# Reading a nanobody interface with a DUF2283 protein

The target is a DUF2283 domain-containing protein.

Target sequence: MKLHVVYNKDGDIVAAARVDTTAPVRIRPNADEQAGHRAADVYVPAEYHHYDLAGVCQNLKVDVKSKSPDLKPKD

Starting nanobody, numbered sequentially along the chain: EVQLVESGGGLVQPGGSLRLSCAASGSLDNVYSQAWYRQAPGKGRELVAGISRGGSTNYADSVKGRFTISRDNAKNTLYLQMNSLRPEDTAVYYCAFIIYNPPIELVAIYWGQGTLVTVSS

Predicted complex (target, then binder):
């Protein structure tokens, strides 16, 4: 399960789209550079694969302290 | 576009109560869930309470029995009733509206600007 996520400087998700779909229309949210947002492609950890996209975004954040962006649980 | 304005924060003594409000405006047709988060200085933003489209609620263990999330859909307003407040509840509190239509594999999370709650003697 692969996502394109837009997140703020602290790793809080502001938008996400699923990018491993075969849907005829693919939507990728843009990072608002004026707001200091960043974007990355990330994989959802296996223990969260039972969540829908909204559940993933509600429970996970981007780990901005690691060498590459990964999803981690919110505190 | 969704705009969120939090209110109701302030200074309160331990054991006190506050009620936070989050007034929403804009394109509210696809609200999937709503939540309150908080962020203490130097820490990450944590989930405090959530409410689903169907009305099911969930709470962080640290606030269960003390905080109650509710909403008034006619006013597009989300509430957090905070009772038995403790110094460790001191934080900026943010409301969030999660926009998601499942056939469209896109989520947007709108955040408010935050309201400060300080619990101190």
């Amino acid at each position: 399960m692969k996502l394109h996520v837009v997140y703020n400087k602290d790793g809080d998700i502001v938008a996400a789209a699923r990018v491993d779909t075969t849907a005829p229309v693919r939507i990728r949210p843009n990072a608002d550079e004026q707001a200091g947002h960043r974007a990355a492609d990330v994989y959802v950890p296996a223990e969260y694969h039972h969540y829908d996209l909204a559940g993933v975004c509600q429970n996970l954040k981007v780990d901005v302290k690691s060498k590459s962006p990964d999803l981690k649980p919110k505190d | 576009e969704v705009q969120l304005v939090e209110s109701g924060g302030g200074l309160v003594q331990p054991g006190g109560s506050l009620r936070l409000s989050c007034a929403a405006s804009g394109s509210l047709d696809n609200v999937y869930s709503q939540a309150w988060y908080r962020q203490a200085p130097g820490k990450g933003r944590e989930l405090v309470a959530g409410i689903s489209r169907g009305g099911s609620t969930n709470y962080a263990d640290s606030v269960k029995g003390r905080f109650t999330i509710s909403r008034d859909n006619a006013k597009n307003t989300l509430y957090l009733q905070m009772n038995s407040l403790r110094p460790e509840d001191t934080a900026v509190y943010y409301c969030a509206f999660i926009i998601y239509n499942p056939p469209i594999e896109l989520v947007a999370i709108y955040w408010g600007q935050g309201t400060l709650v300080t619990v101190s003697s």

All structures and binding outcomes here are computed predictions, not laboratory measurements.

## The CDR1 and CDR3 side chains

Q: What does Tyr32→Phe/Tyr100→Phe do to the starting nanobody?

A: Predicted binding is greatly reduced. In CDR1, Tyr32 hydrogen-bonds to the target's Asp52 and rests against Ala54, while CDR3's Tyr100 covers target Leu53 and Ala54. With both hydroxyls removed, the variant has no reliable pose, and neither mutation can be blamed alone.

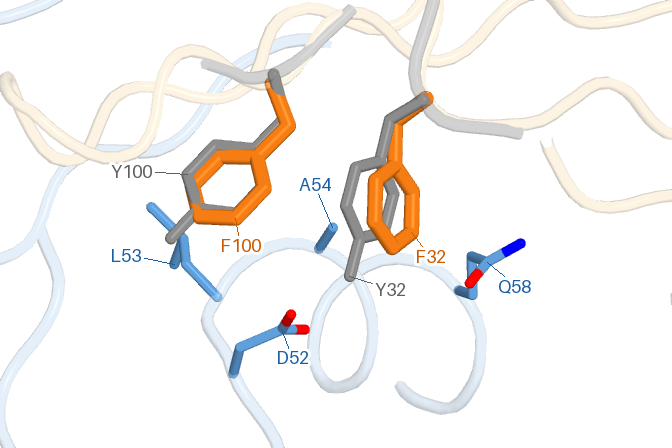
Tyr32→Phe/Tyr100→Phe near Asp52, Leu53 and Ala54, with old side chains gray, new ones orange and target residues blue. Only one of the repeated predictions is pictured each time, with dashes for its possible hydrogen bonds; some don't hold up in repeat predictions, and the text doesn't count them.

Q: What about Gln34→Met/Ala108→Arg?

A: The modelled interface improves, making this the best design so far. Position 34 in CDR1 has no persistent target contact either way. In CDR3, Arg108 grazes the target's Val14 and Ala15, as alanine did, and also reaches Pro29, while binder Leu106 leaves target Ala17. These small shifts do not clearly explain the gain.

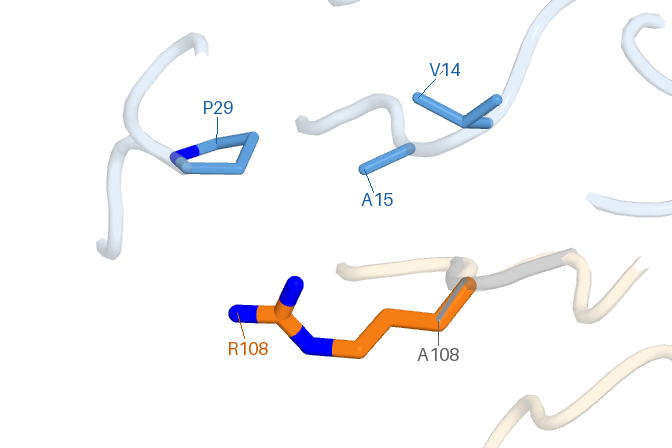
Ala108→Arg beside target Val14, Ala15 and Pro29.

Q: Building on that, how does Tyr32→Phe/Arg108→Gln fare?

A: It underperforms in silico. Phe32 keeps the target's Ala54 but cannot hydrogen-bond to Asp52, and Gln108 no longer reaches target Pro29. Either loss could matter, despite a new contact between binder Ile104 and target Ile27.

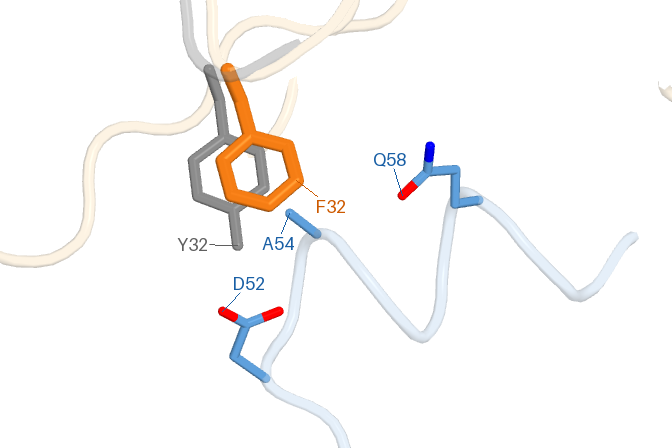
Tyr32→Phe near target Asp52, Ala54 and Gln58.

Q: What happens with Tyr100→Ile/Leu106→Arg?

A: Predicted binding falls sharply, and no dependable pose emerges. Tyr100 had covered the target's Asp52, Leu53 and Ala54, and Leu106 had met Pro29. Losing a broad ring could hurt, as could putting a charge against nonpolar surface.

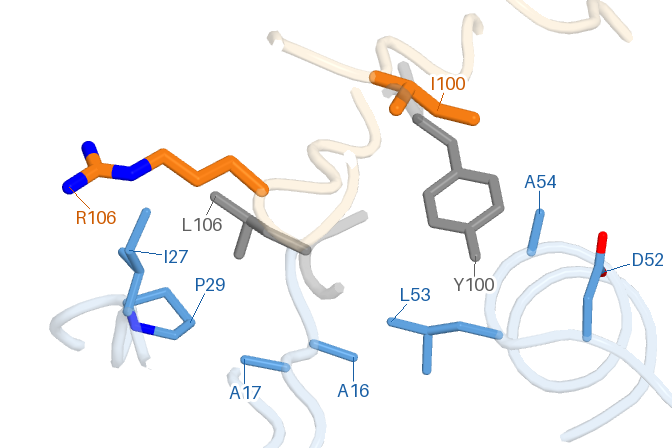
Tyr100→Ile/Leu106→Arg overlaid on the earlier pose, near target Pro29, Leu53 and Ala54.

Q: And Ile98→Glu/Tyr100→Arg?

A: This is expected to be a far weaker binder, with no convincing placement. CDR3's Ile98 had brushed the target's Ala54 and Gln58, near the patch under Tyr100. Charged replacements may be too costly to bury against this helix.

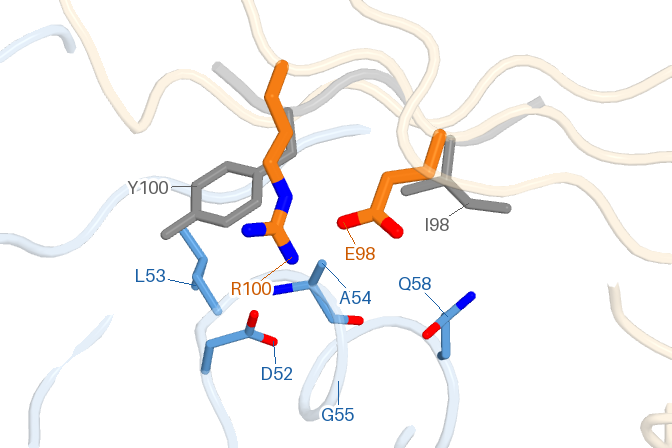
Ile98→Glu/Tyr100→Arg overlaid on the earlier pose, near target Asp52, Ala54 and Gln58.

Q: Where does Tyr32→Phe/Tyr100→Val lead?

A: The modelled interface deteriorates badly. Phe32 again lacks the hydrogen bond to the target's Asp52, and the small Val100 only skims Ala54, giving up Asp52 and Leu53. Binder Ile104 gains target Ile27, apparently too little to compensate.

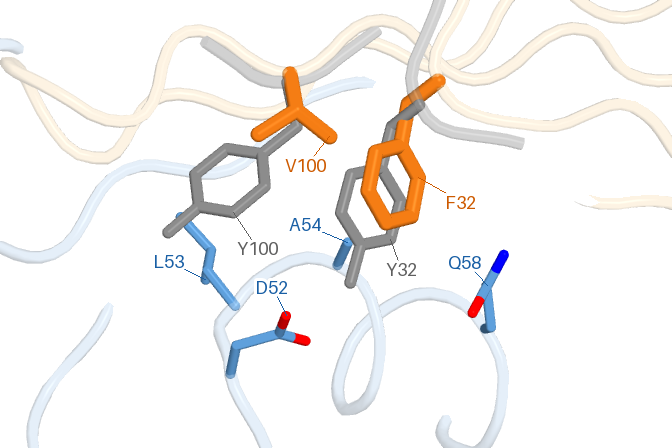
Tyr32→Phe/Tyr100→Val facing target Asp52, Leu53 and Ala54.

## CDR3 along the target's strands and helix

Q: What does Pro103→Phe change?

A: Predicted binding is essentially unchanged, so the mutation is not kept. Pro103 has no lasting target contact, and phenylalanine only grazes the target's Ala23. Binder Ile104 gains target Val25 and Ile27, and binder Glu105 forms a salt bridge with target Arg18, yet these additions bring no net benefit.

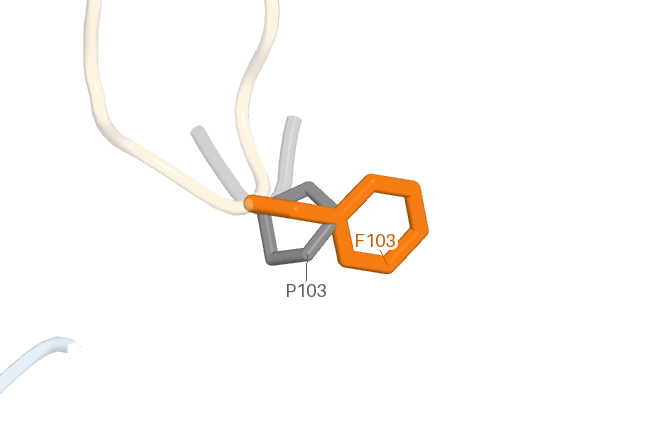
Pro103→Phe, with no target residue close enough to draw.

Q: How does Arg108→Tyr compare?

A: It is expected to enhance affinity and becomes the best design so far. Where arginine only brushed the target's Val14, Ala15 and Pro29, tyrosine sits firmly against Ala15 and Pro29. A flat ring probably suits this nonpolar patch better than a flexible, charged chain.

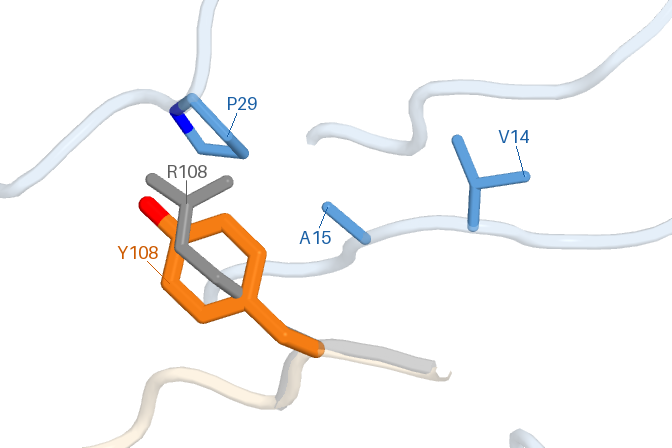
Arg108→Tyr beside target Val14, Ala15 and Pro29.

Q: With Tyr108 in place, what does Val107→Thr do?

A: Predicted binding drops steeply, leaving no trustworthy pose. Val107 pairs its backbone with the target's Ala16 and nestles against Leu53, Ala54 and Cys57. Threonine is similar in shape but swaps a methyl for a hydroxyl, which this nonpolar site probably cannot satisfy.

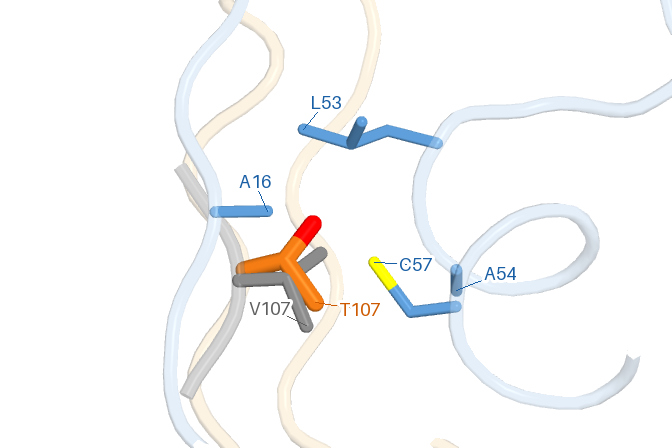
Val107→Thr overlaid on the earlier pose, among target Ala16, Leu53, Ala54 and Cys57.

Q: What comes of Tyr100→Gly/Tyr108→Arg?

A: The variant underperforms heavily in silico and has no reliable pose. It removes the rings covering the target's Asp52, Leu53 and Ala54 and its Ala15 and Pro29. Arg108 was workable earlier, so glycine, with no side chain and a looser backbone, is the likelier main cause.

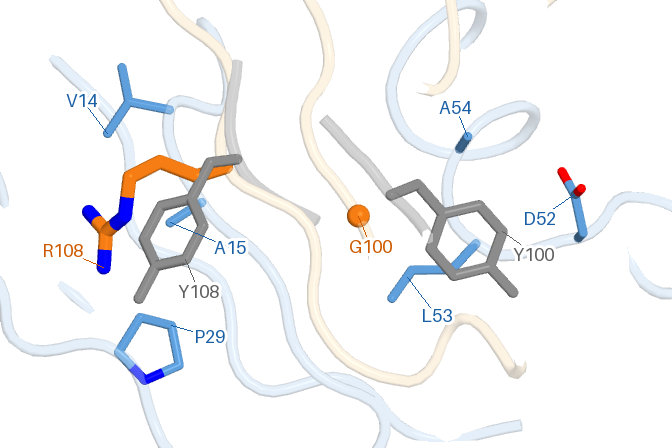
Tyr100→Gly/Tyr108→Arg near target Leu53, Ala54, Ala15 and Pro29.

## Around the target's helix

Q: What is the effect of Tyr32→Arg/Tyr100→Pro?

A: It is expected to reduce affinity substantially. Arg32 replaces the hydrogen bond to the target's Asp52 with a salt bridge and still meets Ala54. However, Pro100 holds no stable contact, and binder Val107 loses target Cys57. Neither the charge pair nor binder Ile104 reaching target Ile27 appears to offset the lost packing.

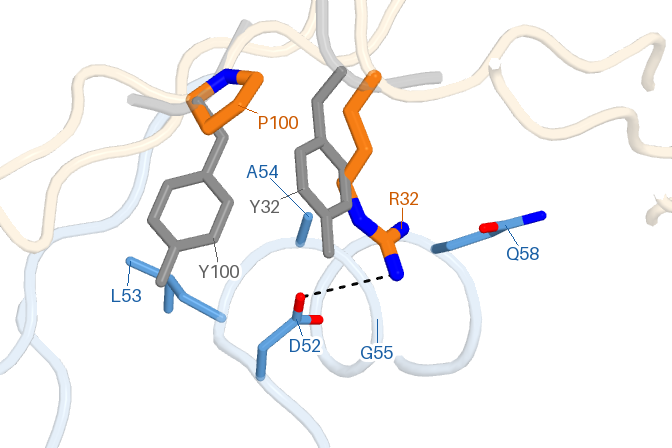
Tyr32→Arg/Tyr100→Pro facing target Asp52, Leu53 and Ala54.

Q: What about Ile98→Asn on its own?

A: The modelled interface deteriorates greatly. Ile98 now lies against the target's Gln58, whereas asparagine merely brushes Gln58 and Ala54. The binder's framework Arg45 also loses its packing against target Asp12. Together with the glutamate variant, this suggests position 98 needs nonpolar bulk.

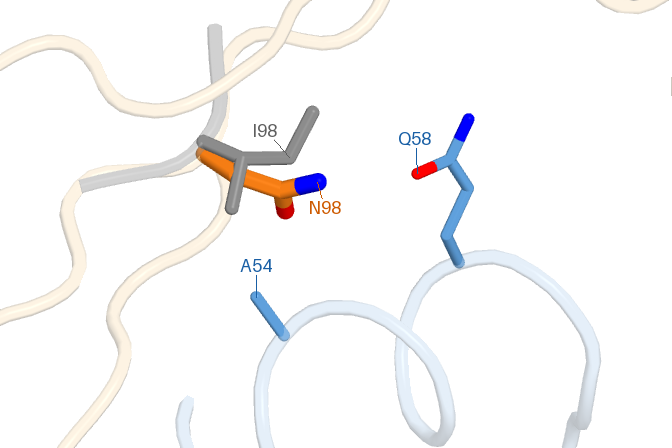
Ile98→Asn beside target Ala54 and Gln58.

Q: How does Tyr100→Phe/Leu106→Val perform?

A: Predicted binding holds about level, and the best design so far stays. Phe100 retains the target's Asp52, Leu53 and Ala54, and Val106 retains Ala17, Ile27 and Pro29. The ring at 100 thus seems to matter more than its hydroxyl. That casts suspicion on Tyr32→Phe in the first variant, though the background differed.

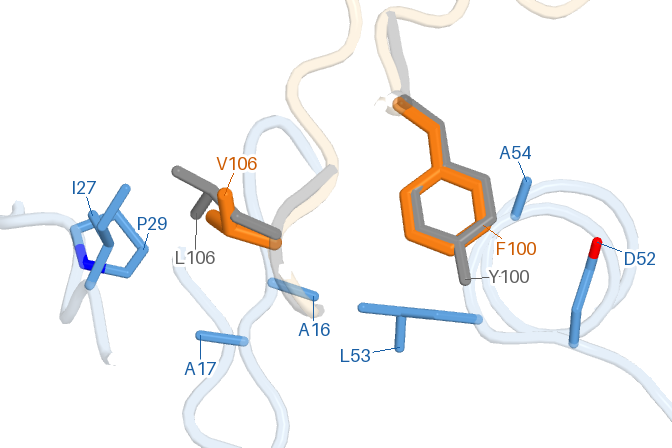
Tyr100→Phe/Leu106→Val near target Leu53, Ala54, Ala17, Ile27 and Pro29.

## The strand pairing and its surroundings

Q: What follows from Leu106→Pro/Ile109→Val?

A: A much weaker binder is expected, with no credible pose. Leu106 had covered the target's Ala17, Ile27 and Pro29. Ile109 had paired backbones with target Val14 and lain against Ile13, Val14 and Cys57. Proline may distort this strand-like stretch of CDR3, though valine's shorter reach could also contribute.

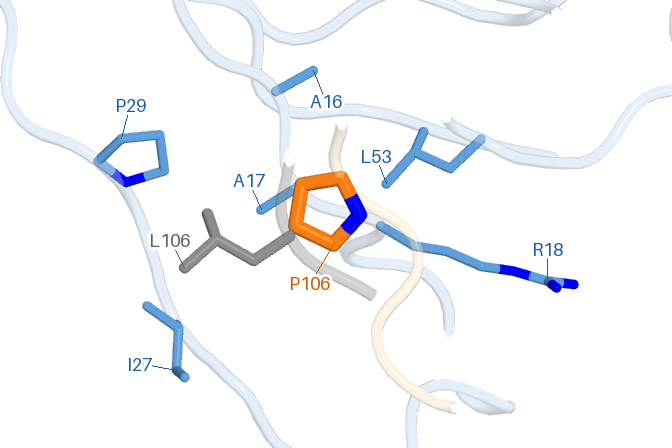
Leu106→Pro overlaid on the earlier pose, near target Ala17, Ile27 and Pro29.

Q: And Asp29→Ile/Ile109→Lys?

A: Predicted binding is improved, and both mutations join the best design so far. Position 29 in CDR1 makes no consistent target contact before or after. Lys109 keeps the backbone bond and packing with the target's Val14, and trades packing on Ile13 and Cys57 for a hydrogen bond to Cys57's backbone. That bond may outweigh the like charge of nearby target Lys74, but neither mutation is tested alone. Meanwhile, binder Ile98 gains target Cys57, and binder Val107 loses target Ala54.

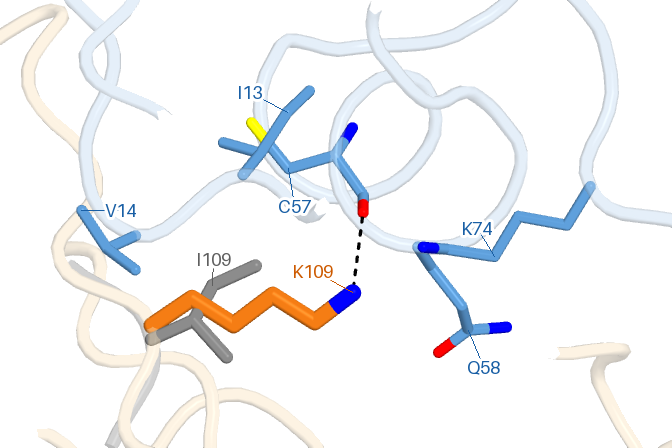
Ile109→Lys among target Ile13, Val14, Cys57 and Lys74.

Q: What does Leu106→Phe/Val107→Leu do?

A: Predicted binding is strongly reduced, and the variant finds no dependable pose. Leu106 had rested on the target's Ile27 and Pro29, and Val107 on Leu53 and Cys57 while pairing with Ala16. Both replacements are nonpolar but larger, so crowding is a plausible cause.

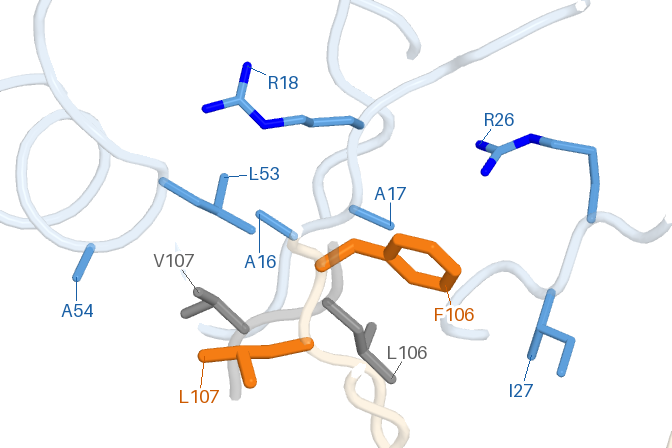
Leu106→Phe/Val107→Leu overlaid on the earlier pose, near target Ala16, Ile27 and Leu53.

## What the target wants

The best design overall carries Asp29→Ile/Gln34→Met/Ala108→Tyr/Ile109→Lys. It has a confidently modelled interface and is expected to bind far more strongly than the starting nanobody.

Final sequence: EVQLVESGGGLVQPGGSLRLSCAASGSLINVYSMAWYRQAPGKGRELVAGISRGGSTNYADSVKGRFTISRDNAKNTLYLQMNSLRPEDTAVYYCAFIIYNPPIELVYKYWGQGTLVTVSS

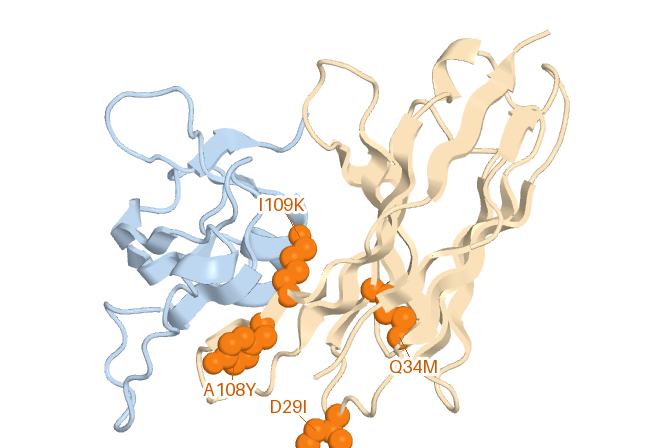
The final complex, with the target pale blue, the binder pale orange and side chains changed from the start as orange spheres.

The predictions favor a CDR3 that runs along the target's strand, with binder Glu105, Val107 and Lys109 pairing backbones with target Arg18, Ala16 and Val14. Along that stretch, they favor leucine or valine at 106, valine at 107 and tyrosine at 108. Lysine suits 109, where it reaches the backbone of target Cys57.

Against the target's helix, the preferred binder residues are isoleucine at 98, an aromatic ring at 100 and a tyrosine at 32 that hydrogen-bonds to target Asp52. The binder's framework adds contacts that no variant tests directly, including Tyr37 with target Gln58, Arg45 with target Asp12, and Trp111 with target Ile13.

The predictions argue against polar side chains at 98 or 107 and against losing the ring at 100. Less certainly, since these mutations came in pairs, they discourage removing Tyr32's hydroxyl, placing proline or a charge at 106, and enlarging 106 and 107 together.